# Nanobody design against muscle fatty acid-binding protein

The target was muscle fatty acid-binding protein from Protostomia.

Target sequence: MAHFLNKKYKLESSDKFDEYMKAIGVSLITRKMGAAVSPTVEVTEKDGEYTMKTSSTFKNQEIKFKLGQEFDEETPDGRTVKSTITLDGNKMIHIQKGDNKDTVIEREFGPEEMKAIMKVDDIVCTRIYKVQPE

Starting nanobody, numbered sequentially along the chain: QVQLVESGGALVQPGGSLRLSCAASGFTFSDSLLSWYRQAPGKEREWVAAIFVRYNIKSYEDSVKGRFTISRDDARNTVYLQMNSLKPEDTAVYYCARLEDIWAKSPDYWGQGTQVTVSS

Computed backbone of the complex, before any changes:
Amino acid sequence: MAHFLNKKYKLESSDKFDEYMKAIGVSLITRKMGAAVSPTVEVTEKDGEYTMKTSSTFKNQEIKFKLGQEFDEETPDGRTVKSTITLDGNKMIHIQKGDNKDTVIEREFGPEEMKAIMKVDDIVCTRIYKVQPE
Amino acid sequence: QVQLVESGGALVQPGGSLRLSCAASGFTFSDSLLSWYRQAPGKEREWVAAIFVRYNIKSYEDSVKGRFTISRDDARNTVYLQMNSLKPEDTAVYYCARLEDIWAKSPDYWGQGTQVTVSS
């Protein structure tokens, strides 16, 4: 559980990310440029409030949340969604409820890697992140 | 005013090479996302390649990957498209275009285009 806090996980590989992005309405150019970027994810916690920071060479994003408490999230692709994040052991489940489509991101944090499973429609996208040395 | 001026289009034989130039002015070149599109007769305009100048991040449409190379010359505020191993299906008007940012749905500015013809 706490072992993943304050660790940086950098994207190493993707499967079906283009299909996932296309399904949520991302333009061709954005999909191709996004495929060329390897973001880093870091999760921190203070007094029950979690912060998930996604950092890349040209864009940084941050969301703050409490487990199980719904919040408004603006996704990088420009959707405004109602999100709830829960934690089941080492698996963080991120539900994003949109106007037309829901998306689910399941992040399983391991000691050396984080596996992100991203779901929309019948598409299952897998992105593998590796722990970065301090 | 934003200006994008393409040049270098020509008639070439299959298997040949050609270098297109896009001279840019009226905006900060180093912060720009510049792209090449092409439009064949009777077809819709299609994306070919893009460069995020500040970060030197480049991407290509699958049918041109390995044959085309996008590059820049910051001193001249110019983006190039080096086209090798040209095929008749590469015949098109090639346009330079600018996207305001990575999440833009379409370019906000276009050049006038330069004709590339690949024919025997």

All structures and binding changes came from computed predictions for each variant, and none was measured.

## Round 1

The binder bearing D31->S + I57->L + D101->S was predicted to engage the target about as tightly as the starting design, which remained the running best. The replacements removed a negative charge each from CDR1 and CDR3 and reshaped a hydrophobic side chain in CDR2. Neither design could be placed reliably on the target, leaving no contacts to compare.

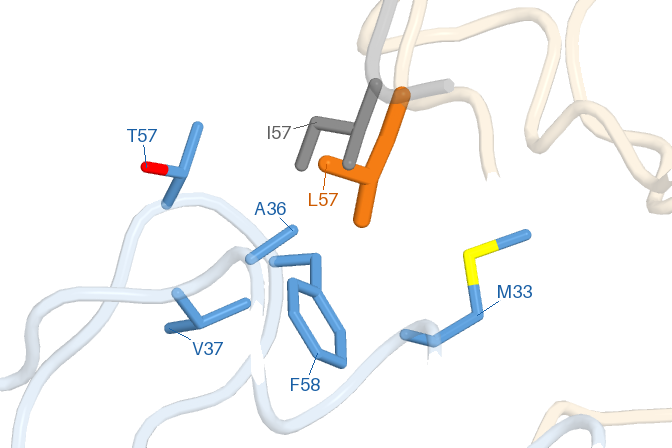
Binder I57->L, with the old side chain in gray, the new one in orange and target M33, A36, V37, T57 and F58 in blue. Each close-up shows one of several predicted models, with close polar atoms joined by dashes; a bond that most other predictions lack is treated as absent in the text.

## Round 2

With F52->I + Y55->R + I57->L present, the binder's predicted hold on the target tightened. These CDR2 replacements produced a well-defined pose and were carried forward. Binder I52 and L57 both lay against target M33 and F58, a helix residue and a loop residue whose hydrophobic side chains suit aliphatic partners. Binder R55 rested on target T57 and hydrogen-bonded to its backbone. No single replacement could take the credit, although L57 had not been enough in round 1.

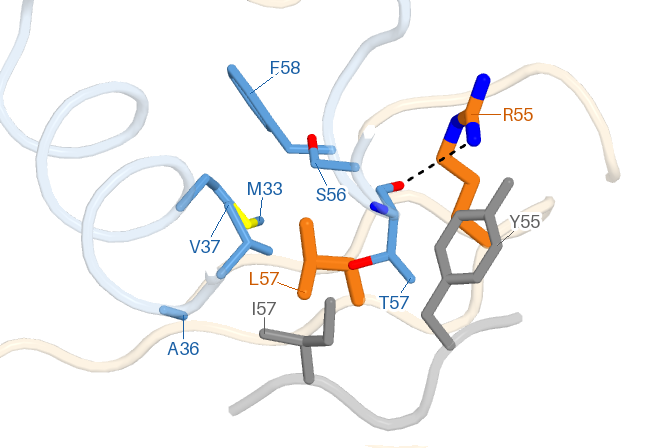
Binder I57->L and Y55->R with target M33, V37, T57 and F58.

## Round 3

For W103->Y, the computed effect was favorable for binding, and the replacement was kept. In CDR3, the tryptophan had spread across target T30, F58, K59, P76 and D77. The tyrosine sat against target D77 and G78 and formed a hydrogen bond with target K59. A smaller ring with a hydroxyl probably suited this charged edge of the site better than the bulky indole.

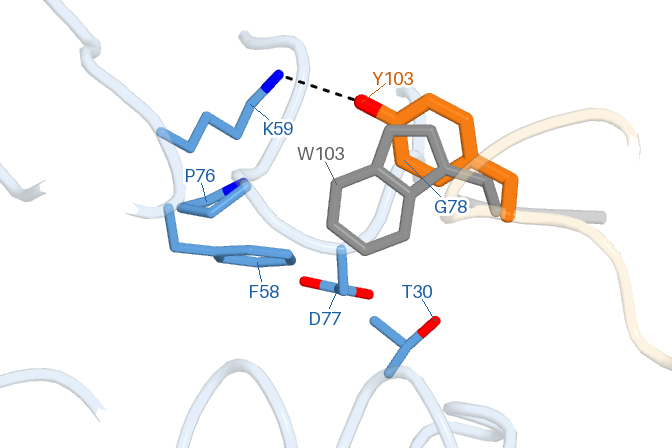
Binder W103->Y with target T30, F58, K59, P76, D77 and G78.

## Round 4

L99->Y + K105->D left the nanobody a far stronger binder in the model, and this became the running best. Both positions were in CDR3. Binder Y99 leaned on target I29, as the leucine had. Binder K105 had hydrogen-bonded to the backbone of target G25, whereas D105 only grazed target S27.

The interface also shifted elsewhere. Binder L33 came onto target I29 as binder Y37 and W47 left it. Binder S59 gained a hydrogen bond to the backbone of target K32, whose salt bridge with binder D62 disappeared. The gain may have reflected a better seating on the target helix, but the two replacements were not tested separately.

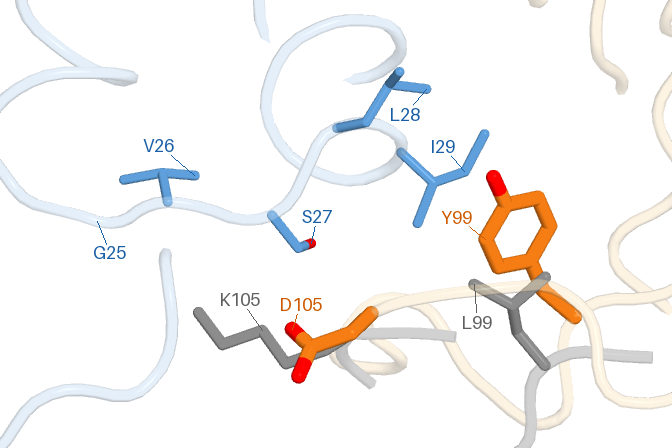
Binder L99->Y and K105->D with target residues G25 through I29.

## Round 5

Put simply, I102->V was expected to make this binder stick much as before, and I102 stayed. In CDR3, the isoleucine had contacted target I29, T30, M33 and F58, and the shorter valine kept only the packing against F58. Both made backbone hydrogen bonds to target S27 and T30, which suggested that these bonds and the F58 contact mattered more than the extra reach.

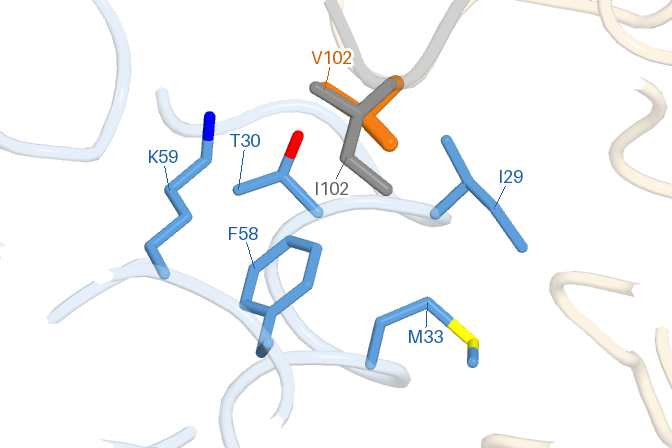
Binder I102->V with target I29, T30, M33, F58 and K59.

## Round 6

The binder bearing K58->T was modelled as engaging the target about as tightly as the running best, which was retained. Lysine and threonine at this CDR2 position both only brushed target M33 and A36, so side-chain length and charge apparently had little to act on.

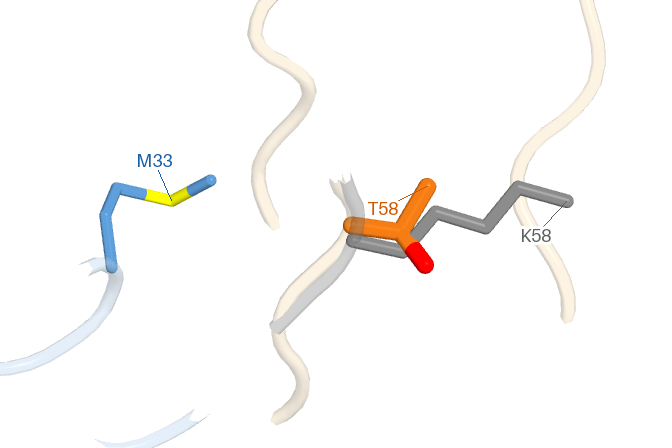
Binder K58->T with target M33.

## Round 7

Once S59->Y + D101->W + A104->N were present, the predicted hold loosened sharply, and the variant was dropped. It no longer had a dependable pose. Binder S59 in CDR2 had fitted against target K32 and M33 and hydrogen-bonded to the K32 backbone. In CDR3, binder D101 had skimmed target I29, and binder A104 had skimmed target S27 and I29. All three side chains grew, so crowding was plausible, as was loss of the serine's hydrogen bond, but the cause could not be isolated.

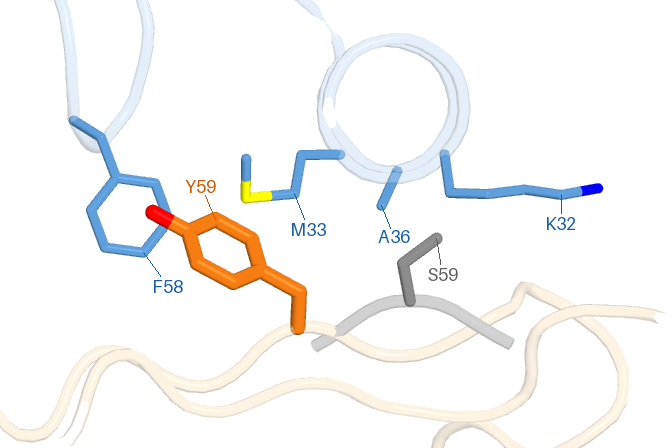
Binder S59->Y with target K32, M33, A36 and F58.

## Round 8

For A50->L, the computed effect was strongly unfavorable for binding, and A50 stayed. This CDR2 alanine had hardly reached target I29 and M33, while leucine pressed against both. Binder Y99 gained contact with target L28, but binder W47, L57 and I102 lost their contacts with target L28, V37 and F58, respectively. The larger side chain seemed to act as a wedge, making its own hydrophobic contacts at the expense of the surrounding fit.

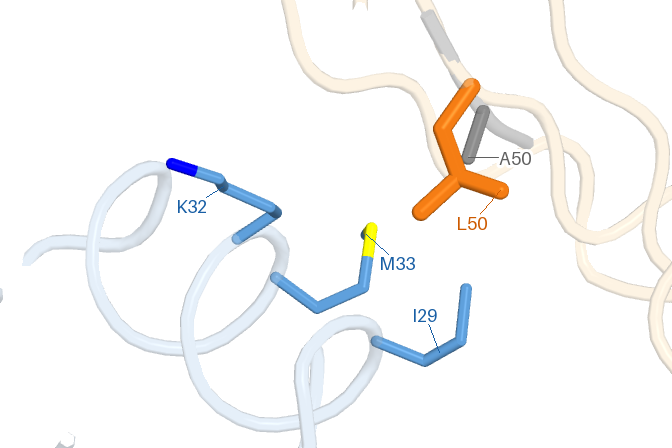
Binder A50->L with target I29, K32 and M33.

## Round 9

L33->I left the nanobody a roughly equal binder by prediction, and it was not adopted. Both isomers at this CDR1 position lay against target I29. That hydrophobic contact appeared to tolerate a change in where the side chain branched.

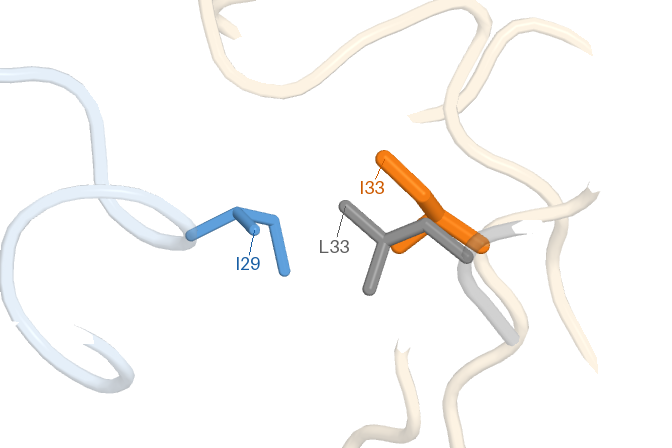
Binder L33->I with target I29.

## Round 10

In short, A50->I + I51->A + I52->V was predicted to make this binder stick far less tightly, and these CDR2 replacements were discarded. Binder I50 now bore on target I29, binder A51 lost the isoleucine's faint contact with target M33, and binder V52 kept target M33 but no longer reached target F58. Binder L33 also came off target I29, and binder S59 off target M33. Extra bulk at position 50 was a likely contributor, given round 8, although shortening its two neighbors could also have hurt.

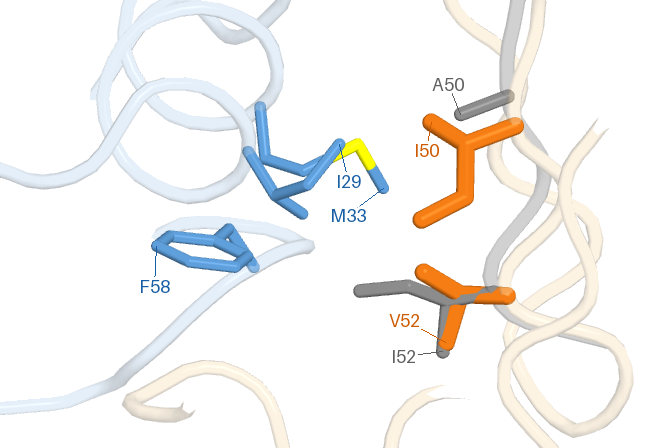
Binder I52->V and A50->I with target I29, M33 and F58.

## Round 11

The binder bearing I102->F + Y103->W was computed to engage the target less tightly than the running best, and neither CDR3 replacement was kept. Binder F102 retained the backbone hydrogen bonds to target S27 and T30, but its packing narrowed to target F58. Binder W103 covered target P76, D77 and G78 without the hydrogen bond to target K59. Valine at 102 had shed the same contacts at no clear cost, and round 3 had favored tyrosine at 103, so the tryptophan was the likelier cause.

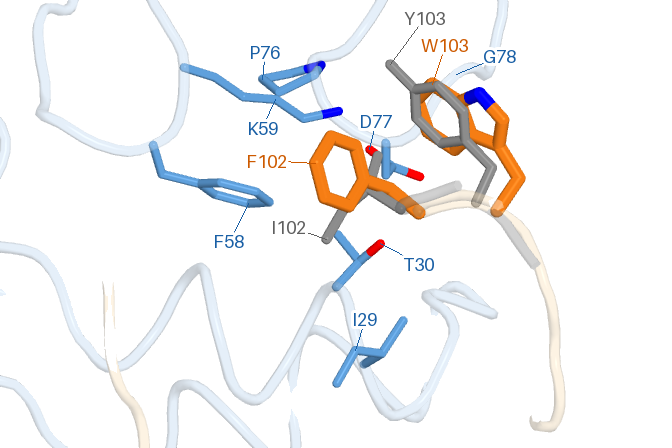
Binder I102->F and Y103->W with target I29, T30, F58, K59 and P76 through G78.

## Round 12

With S59->G + Y99->A in place, the modelled hold loosened, so the running best stood. Glycine in CDR2 lost the hydrogen bond to the target K32 backbone and only grazed target K32 and M33. Alanine in CDR3 made no consistent contact where tyrosine had met target I29. Binder L33 also left target I29, and binder I102 lost its backbone hydrogen bond to target T30 and its contact with target F58.

In exchange, binder W47 reached target I29, binder R55 hydrogen-bonded to the target F58 backbone, and binder D62 regained its salt bridge with target K32. The contacts thus partly reverted to those seen before round 4, suggesting that S59, Y99 or both supported the more favorable seating.

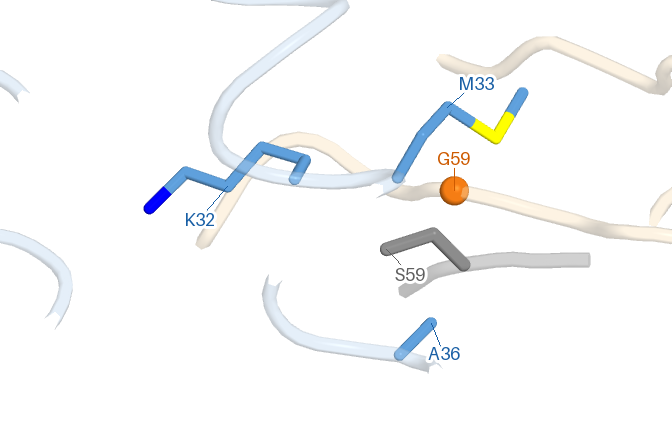
Binder S59->G with target K32, M33 and A36.

## Round 13

For L57->I + Y99->L + Y103->W, the predicted effect was strongly unfavorable for binding, and the variant was set aside. Restoring these three starting residues left the binder's placement uncertain. Binder L57 had lain across target M33, V37 and F58, binder Y99 had met target I29, and binder Y103 had engaged target K59, D77 and G78. Disturbing CDR2 and CDR3 together probably removed too much support, though the share of each replacement was unknown.

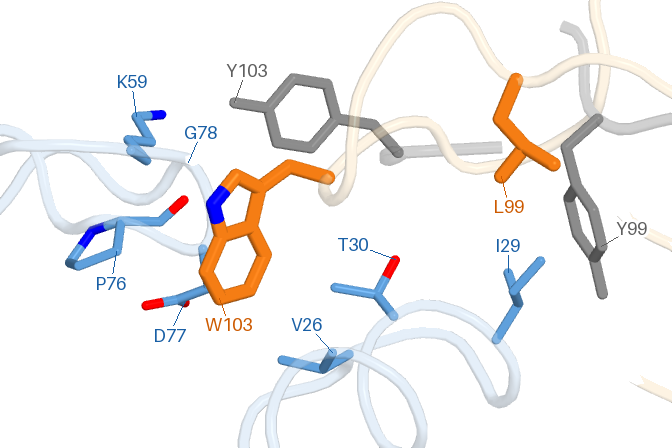
Binder Y103->W and Y99->L with target I29, T30, K59 and P76 through G78.

## Round 14

A50->R + I52->W + R55->K left the nanobody a far weaker predicted binder, and none was carried forward. No trustworthy pose emerged. In the running best's CDR2, A50 had lightly touched target I29 and M33, binder I52 had nestled against target M33 and F58, and binder R55 by now only skirted target T57 and F58. A long charged side chain at 50 and a large ring at 52 may have overfilled this hydrophobic region, but no contacts were available to confirm it.

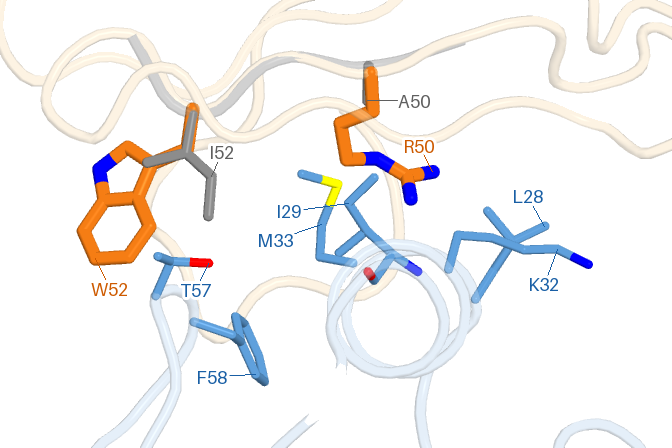
Binder I52->W and A50->R, with the variant laid onto the earlier design's pose, beside target I29, K32, M33 and F58.

## Round 15

Put simply, A104->S was expected to leave this binder sticking about as before, and A104 stayed. Both small CDR3 residues made only glancing contact with target S27 and I29, and the added hydroxyl found no hydrogen-bond partner on the target. Binder I102 picked up a contact with target K59 without evident benefit.

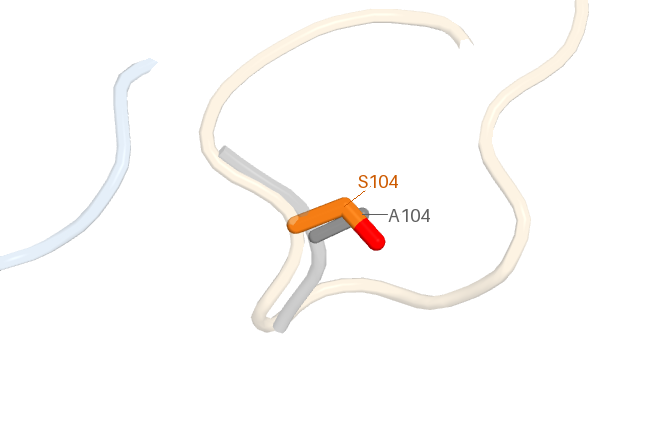
Binder A104->S, with no target residue close enough to be drawn.

## Round 16

The binder bearing V53->I + I102->V was predicted to engage the target about as tightly as the running best, which was kept. Neither residue at CDR2 position 53 made lasting contact with the target. Binder V102 behaved as in round 5, giving up packing against target I29, T30 and M33 while preserving its backbone hydrogen bonds and its contact with target F58.

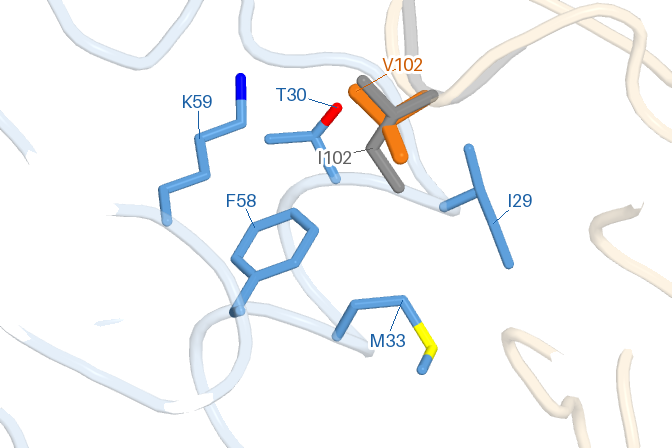
Binder I102->V with target I29, T30, M33, F58 and K59.

## Round 17

With V53->I alone, the computed hold stayed about the same, and the replacement was not adopted. Binder position 53 again had no regular partner on the target, which probably explained why a slightly larger side chain made little difference.

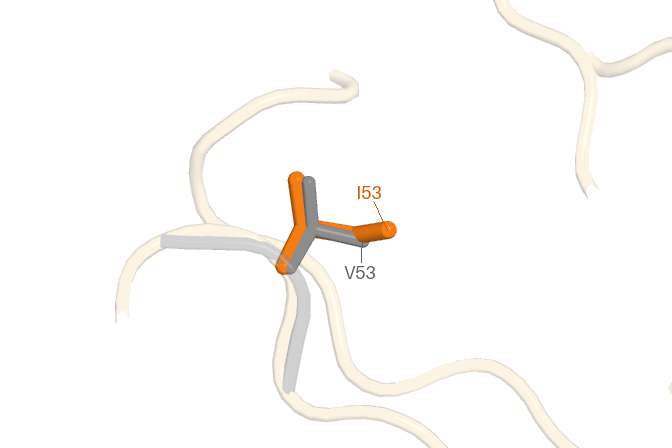
Binder V53->I, with no target residue near enough to be shown.

## The final design

The overall best was the design from round 4, carrying F52->I + Y55->R + I57->L + L99->Y + W103->Y + K105->D. It was predicted to bind far better than the start, with a confidently modelled interface.

Final sequence: QVQLVESGGALVQPGGSLRLSCAASGFTFSDSLLSWYRQAPGKEREWVAAIIVRRNLKSYEDSVKGRFTISRDDARNTVYLQMNSLKPEDTAVYYCARYEDIYADSPDYWGQGTQVTVSS

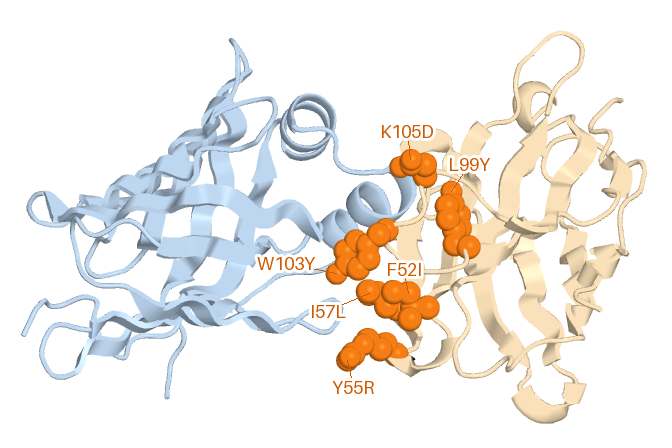
The whole final complex, with the target in pale blue, the binder in pale orange and the side chains that differ from the start as orange spheres.

## What the predictions favored

The predictions favored hydrophobic cover over target I29, M33 and F58. Medium-sized aliphatic side chains at binder I52 and L57 shared target M33 and F58, with L57 also reaching target V37. Binder Y99 and either leucine or isoleucine at binder position 33 covered target I29, while the binder's framework W47 lay against target L28 and K32.

Hydrogen bonds bordered this patch. A small hydroxyl side chain at binder S59 reached the target K32 backbone. The backbone of binder position 102 bonded to target S27 and T30, with isoleucine and valine about equally acceptable. At binder position 103, tyrosine bonded to target K59 and was preferred to tryptophan, the only gain traced to a single replacement.

The clearest thing to avoid was bulk at binder position 50: every variant that enlarged the alanine fared far worse, including leucine alone. The predictions also disfavored combinations that replaced binder I52, L57, S59 or Y99, although their individual costs were not separated. The modest changes tried at binder positions 53, 58 and 104 offered no clear gain. Overall, the favored binder stayed small where it faced the target helix at position 50 and surrounded that spot with well-fitted hydrophobic side chains and hydrogen bonds.